# A nanobody loop on the surface of an MmcQ-like protein

The surface this nanobody covers on its target, an MmcQ-like protein from Bacillota, is a patch of β-strands bordered by loops. It mixes nonpolar side chains with charged and polar ones. All the structures and binding outcomes described here come from computational prediction, not from measurement.

Target sequence: MLELRQYCLDKKGAAEDFPFGEDIHVMKVGGKMFALLATGENGLQISLKCEPDLAETLRFQYQAIKPGYHLNKRHWNTVEVDGTVPEQELLSQIDLSYHLVFKGLPKAKQQLIHS

Starting nanobody sequence: QVQLQESGGGLVQAGGSLRLSCAASGHTSSIYIMGWFRQAPGKEREFVGAINLRDGSTSYADSVKDRFTISRDNAKNTVYLEMNNLKPEDTAVYYCAATEEDGLLWLLPYFDAYWGQGTQVTVSS

Modelled complex:
Amino acid sequence: MLELRQYCLDKKGAAEDFPFGEDIHVMKVGGKMFALLATGENGLQISLKCEPDLAETLRFQYQAIKPGYHLNKRHWNTVEVDGTVPEQELLSQIDLSYHLVFKGLPKAKQQLIHS
Amino acid sequence: QVQLQESGGGLVQAGGSLRLSCAASGHTSSIYIMGWFRQAPGKEREFVGAINLRDGSTSYADSVKDRFTISRDNAKNTVYLEMNNLKPEDTAVYYCAATEEDGLLWLLPYFDAYWGQGTQVTVSS
């Protein structure tokens, strides 16, 4: 848990918000969410944005990867952090989510974050 | 592909009421959540409230809870903000927002959204 939270926060321009109490962490860049960390019935969960085709492929490959809980199921996955998804894969999915959200920001805001 | 137009703003005395409207046009079938934000001079835009267009559930910022009500007319692709017992601190430009994200209402500030141009509400003492 702490490592994933810190990995998200180490991304350039990343910030944390607690819109529904301290148990739910929204990780944002340029004001837009790229990760949501929460504790669910089966432990820690992280919800991440993904391209629709890759999102389906990941759900097929990993039982711990589910359609985004209370999120657009074509563009979001929720990963149950139970050790069955390799760490490198999980970090890759965080990187992808950050990239997708960042590239959706206005160009001026992208420049400010990278300056 | 989605355009939003706010209306209903104006000048009102403290204790009064206003009803804002936000009409959506374009590819509106992809919109799951609509909501209201406001921005007072020199301040950041703040969340006011939101409504899920599929189930009608609503969520409000604490500062307007019990005074503001959001409703919808799906046939007109319109949402309303009923503002009662208005206070001078409610003075702001009010913006409508809509998102294709289907999620928790309190996440609306963090989603990509379509925005209207805003309507001015001024509450005099």
């Amino acid at each position: 848990m702490l490592e994933l939270r810190q990995y998200c926060l180490d991304k350039k321009g990343a910030a944390e918000d607690f819109p529904f109490g301290e148990d739910i962490h929204v990780m944002k860049v340029g004001g837009k969410m790229f990760a949501l960390l929460a504790t669910g019935e089966n432990g820690l969960q992280i919800s991440l944005k993904c391209e629709p085709d890759l999102a389906e492929t990941l759900r097929f490959q990993y039982q711990a990867i589910k359609p985004g809980y209370h999120l657009n199921k074509r563009h979001w996955n929720t990963v149950e952090v139970d050790g069955t998804v390799p760490e490198q894969e999980l970090l890759s999915q965080i990187d992808l989510s950050y990239h997708l959200v960042f590239k959706g920001l206005p160009k001026a805001k992208q420049q400010l974050i990278h300056s | 592909q989605v355009q939003l137009q706010e209306s209903g703003g104006g000048l009102v005395q403290a204790g009064g009421s206003l009803r804002l409207s936000c009409a959506a046009s374009g590819h509106t079938s992809s919109i799951y959540i609509m909501g209201w934000f406001r921005q007072a001079p020199g301040k950041e835009r703040e969340f006011v409230g939101a409504i899920n267009l599929r189930d009608g559930s609503t969520s409000y910022a604490d500062s307007v809870k019990d005074r503001f009500t959001i409703s919808r007319d799906n046939a007109k692709n319109t949402v309303y903000l009923e503002m009662n017992n208005l206070k001078p601190e409610d003075t702001a430009v009010y913006y409508c927002a809509a998102t294709e994200e289907d999620g928790l209402l309190w996440l609306l500030p963090y989603f990509d959204a379509y925005w209207g141009q805003g309507t001015q509400v001024t509450v005099s003492s």

Residues are numbered sequentially along each chain, without an antibody numbering scheme. Each design edits the parent sequence, meaning the best one so far, and is compared with it. Every edit falls in the binder's third complementarity-determining loop, CDR3.

## CDR3 across the strands and loops

At the start, binder Y110 lies across target D17, P19, V26, K28 and M33. It hydrogen-bonds to D17 and pairs its backbone with that of M33. Nearby, binder L107 rests against target M33 and L36, while binder F111 touches target L71 and makes a backbone hydrogen bond to target K32.

The first design combines L107→K, Y110→G and F111→Y, and the result is a large predicted loss. The binder can no longer be placed with confidence. A charge replaces a leucine that faced nonpolar residues, the broad tyrosine side chain disappears, and the phenylalanine acquires a hydroxyl. Any of these could contribute.

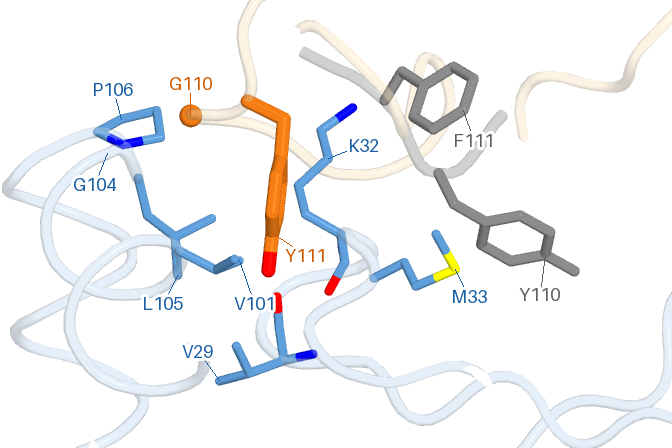
Y110→G and F111→Y overlaid on the parent's pose near target K32, M33 and V101, with old side chains gray, new ones orange and target residues blue. Here and below, any dashes link polar atoms that lie close in one sampled model; the text follows the consensus of the predictions, so the two can differ.

With W106→R, Y110→T and F111→D, predicted affinity again decreases sharply. Binder W106 lies against target P19, F20 and I24 in the parent, so this design trades three contacting aromatic rings for polar or charged groups. No reliable pose emerges, and the three effects cannot be separated.

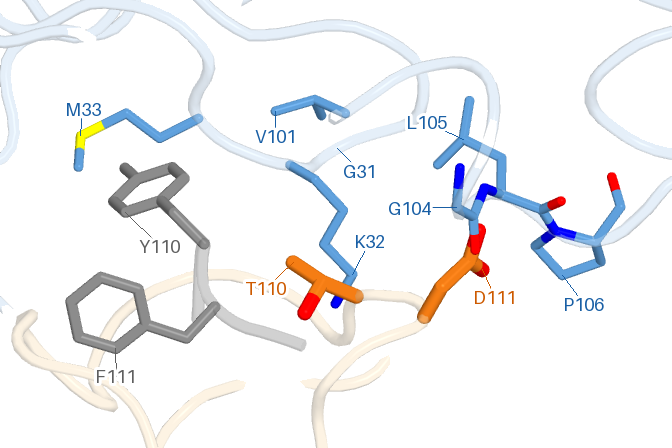
Y110→T and F111→D overlaid on the parent's pose beside target G31, K32 and M33.

The set E101→K, D102→W and G103→N has a strongly negative predicted effect. In the parent, binder E101 hydrogen-bonds to target W76, binder D102 pairs backbones with target N72, and binder G103 only brushes target H70 and L71. Reversing a charge and enlarging two neighbours may disturb this stretch, but the position of the edited binder is too uncertain to tell. The starting sequence remains the parent.

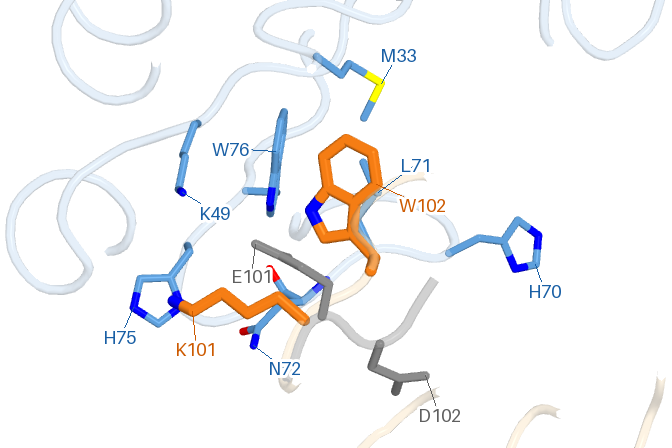
E101→K and D102→W overlaid on the parent's pose near target K49, H70, N72 and W76.

## The loops bearing F20 and H70

W106→L gives a large predicted gain. Where the tryptophan touches target P19, F20 and I24, the leucine rests on F20 alone, but binder L104 and L107 now reach F20 too. The smaller nonpolar side chain probably lets all three leucines gather around that ring. This design becomes the parent.

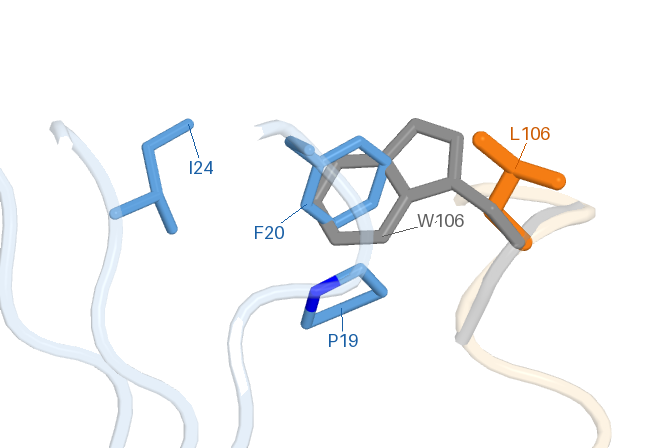
W106→L beside target P19, F20 and I24.

Adding G103→L, L107→I and F111→Y produces a steep predicted loss and leaves the binding pose unresolved. The edits look mild, yet isoleucine branches closer to the backbone than leucine and may fit differently against target F20, M33 and L36. The new bulk at binder position 103 or the hydroxyl at 111 could equally be responsible.

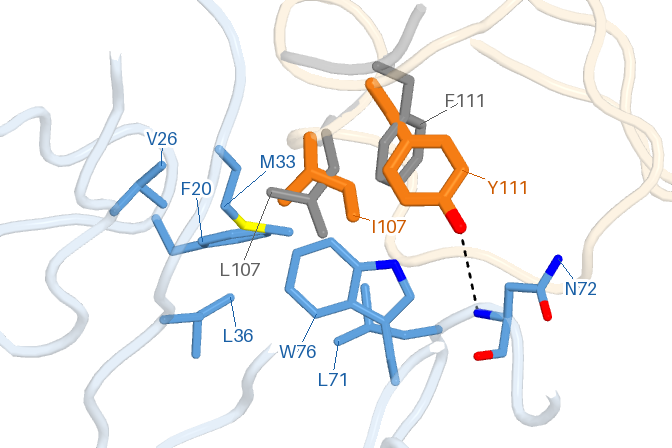
L107→I and F111→Y among target F20, M33, L36, L71 and W76.

Predicted affinity increases with G103→T. Glycine has no side chain to offer, whereas threonine hydrogen-bonds to the backbone of target H70, and binder L104 gives up its own backbone bond to that residue. Further along, binder F111 moves from target L71 onto M33 and W76, and binder D112 forms a salt bridge with target K32. A small hydroxyl-bearing residue seems to suit the exposed backbone of this target loop. T103 joins L106 in the parent sequence.

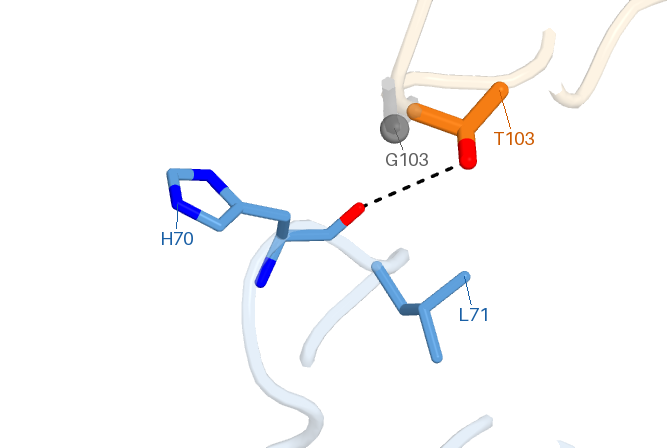
G103→T next to target H70 and L71.

For L104→Y, the predicted effect is negative. Both side chains lie against target F20 and H70, so the contacts do not explain the difference. The parent keeps its leucine.

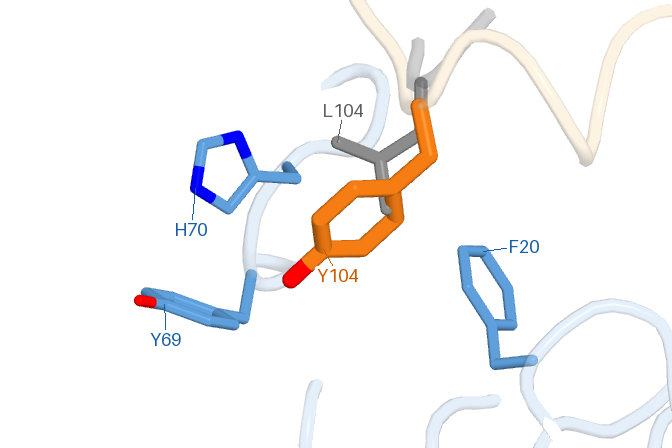
L104→Y with target F20, Y69 and H70.

## The strand face and the neighbouring N72 loop

Y110→F brings a large predicted loss, with no dependable pose. The edit removes only the hydroxyl, keeping the ring that in the parent covers target P19, V26, K28 and M33. This points to the hydrogen bond with target D17 as an important anchor, since a carboxylate is a good partner for a tyrosine hydroxyl.

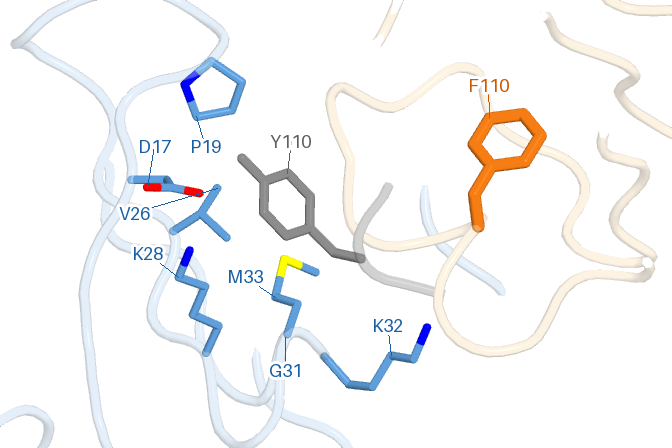
Y110→F overlaid on the parent's pose among target D17, P19, V26, K28 and M33.

Predicted affinity also falls steeply with Y110→L, and the binder's placement is again uncertain. Leucine can neither bond to target D17 through its side chain nor present a flat ring to the strands. Nonpolar character alone appears insufficient here.

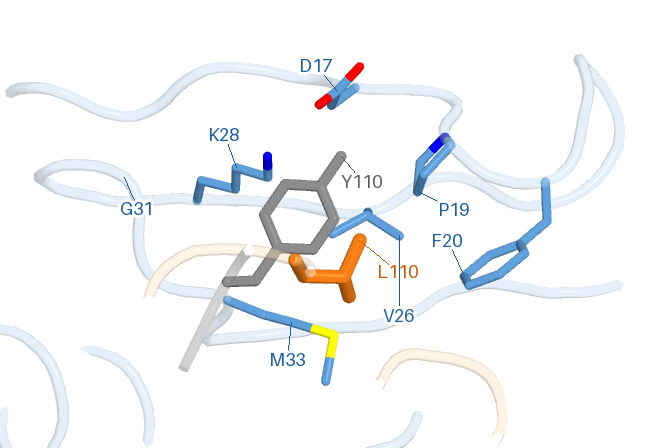
Y110→L with target D17, P19, V26, K28 and M33.

The predicted effect of D102→V is strongly negative. Aspartate's backbone bond to target N72 goes, and valine merely grazes target H70 and L71. Binder E101 takes over the N72 bond, T103 pairs backbones with target H70, and F111 regains target L71, but binder L107 loses target M33. A β-branched residue may bend the loop unfavorably, although these mixed changes do not clearly account for so large a loss.

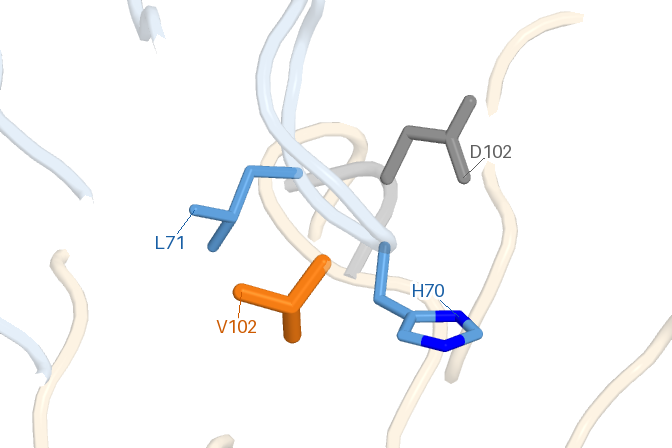
D102→V beside target H70 and L71.

F111→D leads to a major predicted loss. The parent's phenylalanine lies on target M33 and W76, while the edited binder finds no convincing pose. Aspartate could in principle keep the backbone bond to target K32, so the likelier problem is a short, charged group replacing a ring on nonpolar surface.

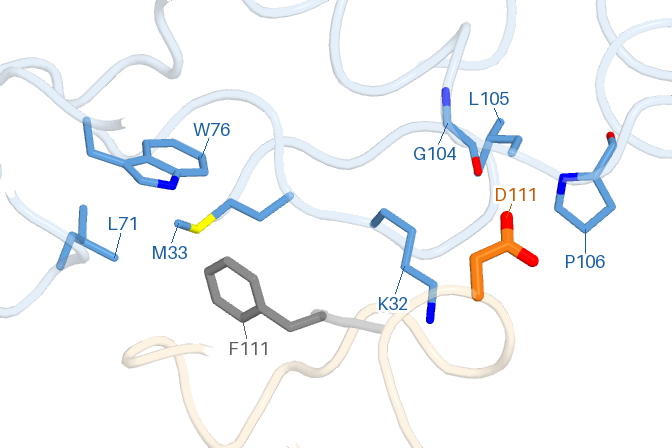
F111→D overlaid on the parent's pose near target K32, M33, L71 and W76.

Together, E101→V, L107→Y and F111→Q decrease predicted affinity greatly. Binder E101 has only a glancing contact with target N72 in this parent, but L107 and F111 both make nonpolar contacts, and one grows while the other turns polar. Without a trustworthy pose, no single edit can be blamed.

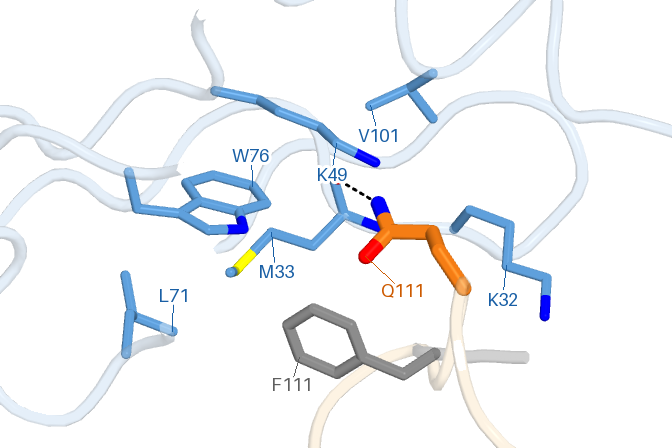
F111→Q near target K32, M33, L71 and W76.

L107→Y by itself gives a large predicted loss, and the complex cannot be modelled confidently. The space that leucine fills between target F20, M33 and L36 may be too tight or too nonpolar for tyrosine.

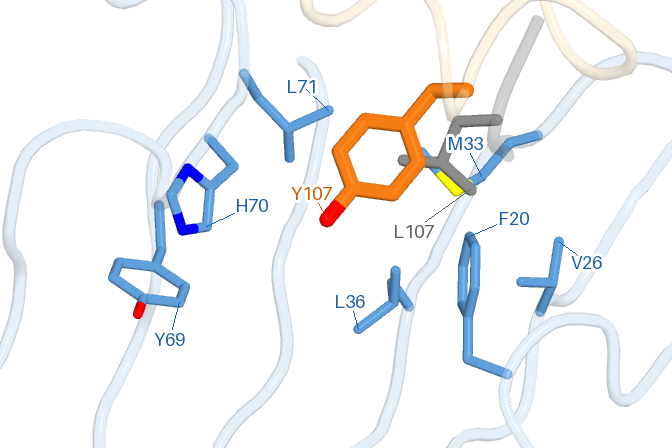
L107→Y among target F20, V26, M33 and L36.

With L107→A, the predicted effect is likewise strongly negative and the pose indeterminate. A methyl group probably cannot span the same three target residues. Taken with the tyrosine result, this suggests that the position needs a close match in size. The parent still carries just W106→L and G103→T.

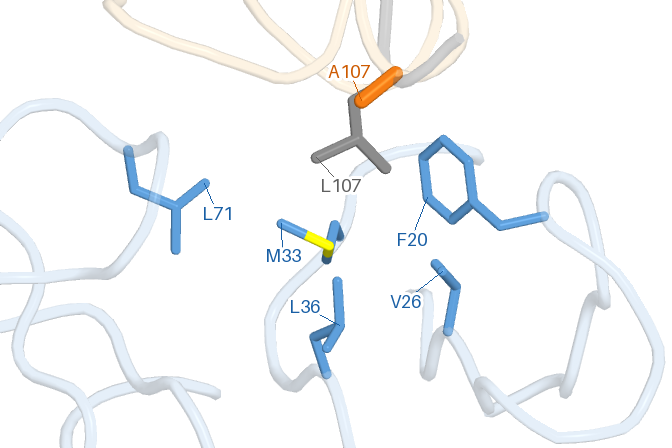
L107→A with target F20, V26, M33 and L36.

## The surface from F20 to N72 and K49

Combining D102→G, L104→Y and D112→E yields a predicted gain. Glycine gives up the backbone bond to target N72, and tyrosine keeps the contacts with target F20 and H70. The longer glutamate forms a salt bridge with target K49, in place of aspartate's bridge to K32. Binder E101 also pairs with K49, while binder E100 and CDR1 residue Y32 engage target N72. In exchange, binder Y110 stops packing against target M33, and binder F111 leaves M33 and W76.

Glycine's flexibility may permit this rearrangement, but no single edit can take the credit. L104→Y alone was a predicted loss, so its effect is either outweighed or changed by its companions. All three edits pass into the parent sequence.

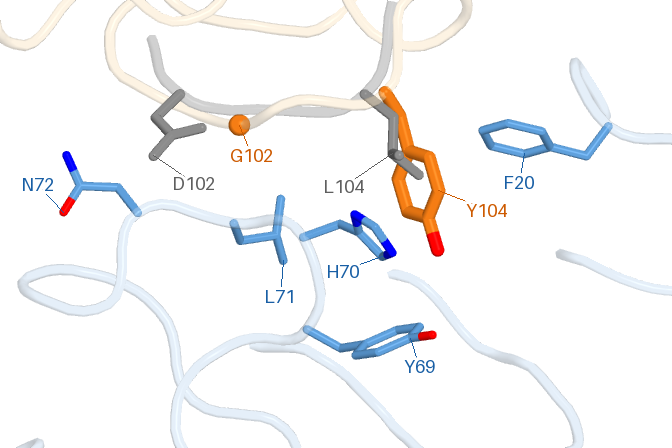
D102→G and L104→Y beside target F20, H70, L71 and N72.

Y104→I causes a sharp decrease in predicted affinity. Tyrosine lies against target F20 and H70, but isoleucine only skims target I24, and the binder shifts. Binder Y32 leaves target N72, while binder E101 and T103 lose their hydrogen bonds to target W76 and H70. Because leucine also makes the F20 and H70 contacts, the trouble is more likely isoleucine's shape than its lack of a ring.

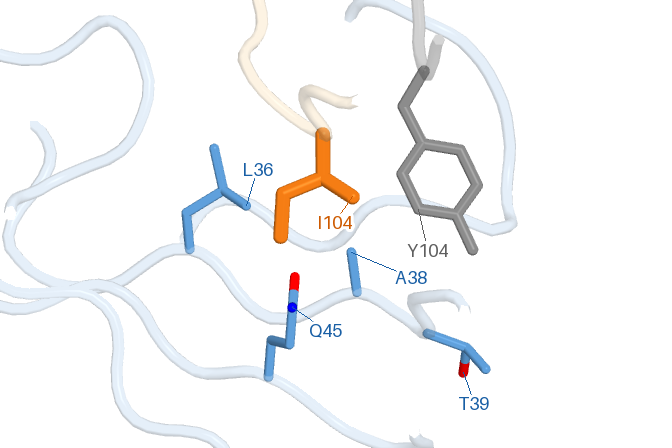
Y104→I near target L36, A38, T39 and Q45, with the parent binder overlaid on the new pose.

The edits G102→E, Y104→P and L106→R give a large predicted loss. Each new residue keeps its predecessor's target neighbours: H70, L71 and N72 lightly for glutamate, F20 and H70 for proline, and P19 and F20 for arginine. Elsewhere, binder Y110 and F111 regain their earlier nonpolar contacts, but binder Y32 and E100 lose target N72, and binder E101 loses its bridge to target K49. A stiffer loop or a charge beside F20 could be at fault. The parent is retained.

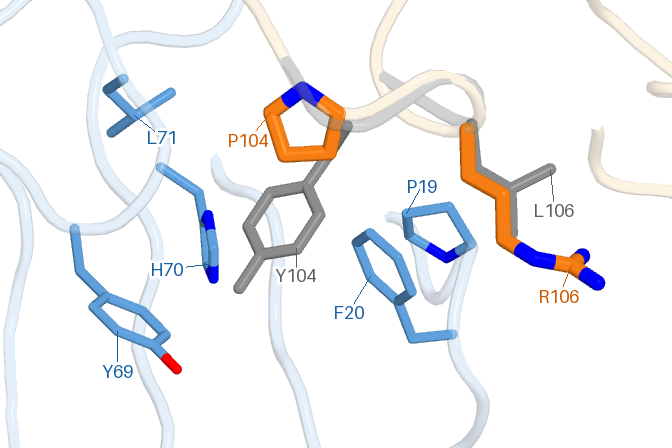
Y104→P and L106→R near target P19, F20, H70 and L71.

## The whole interface

The best design carries D102→G, G103→T, L104→Y, W106→L and D112→E. It shows a large predicted gain over the start, and its interface is modelled with confidence.

Final nanobody sequence: QVQLQESGGGLVQAGGSLRLSCAASGHTSSIYIMGWFRQAPGKEREFVGAINLRDGSTSYADSVKDRFTISRDNAKNTVYLEMNNLKPEDTAVYYCAATEEGTYLLLLPYFEAYWGQGTQVTVSS

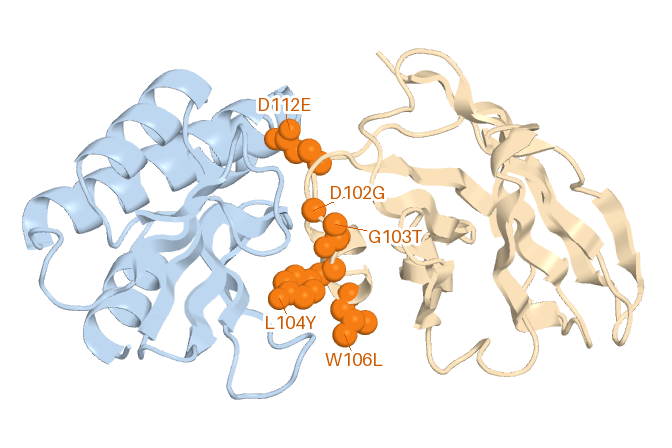
The final complex, with the target pale blue, the binder pale orange and the side chains that differ from the start as orange spheres.

On the strand face, the predictions favor tyrosine at binder position 110, with its ring over target V26 and K28 and its hydroxyl at target D17. They favor leucine at 107, between target F20, M33 and L36, and phenylalanine at 111, whose backbone bonds to target K32.

Along the target's loops, they favor leucine over tryptophan at binder position 106, beside target F20, and threonine at 103 for hydrogen bonding to target H70. Position 104 covers target F20 and H70, with leucine preferred in the earlier loop and tyrosine accommodated alongside binder G102 and E112. That combination brings binder E101 and E112 to target K49, and binder Y32 and E100 to target N72.

The predictions argue against removing the hydroxyl at binder position 110, enlarging or shrinking 107, and placing aspartate at 111, valine at 102 or isoleucine at 104. Overall, they favor closely fitted nonpolar side chains in the middle of the site, with hydrogen bonds and salt bridges around them.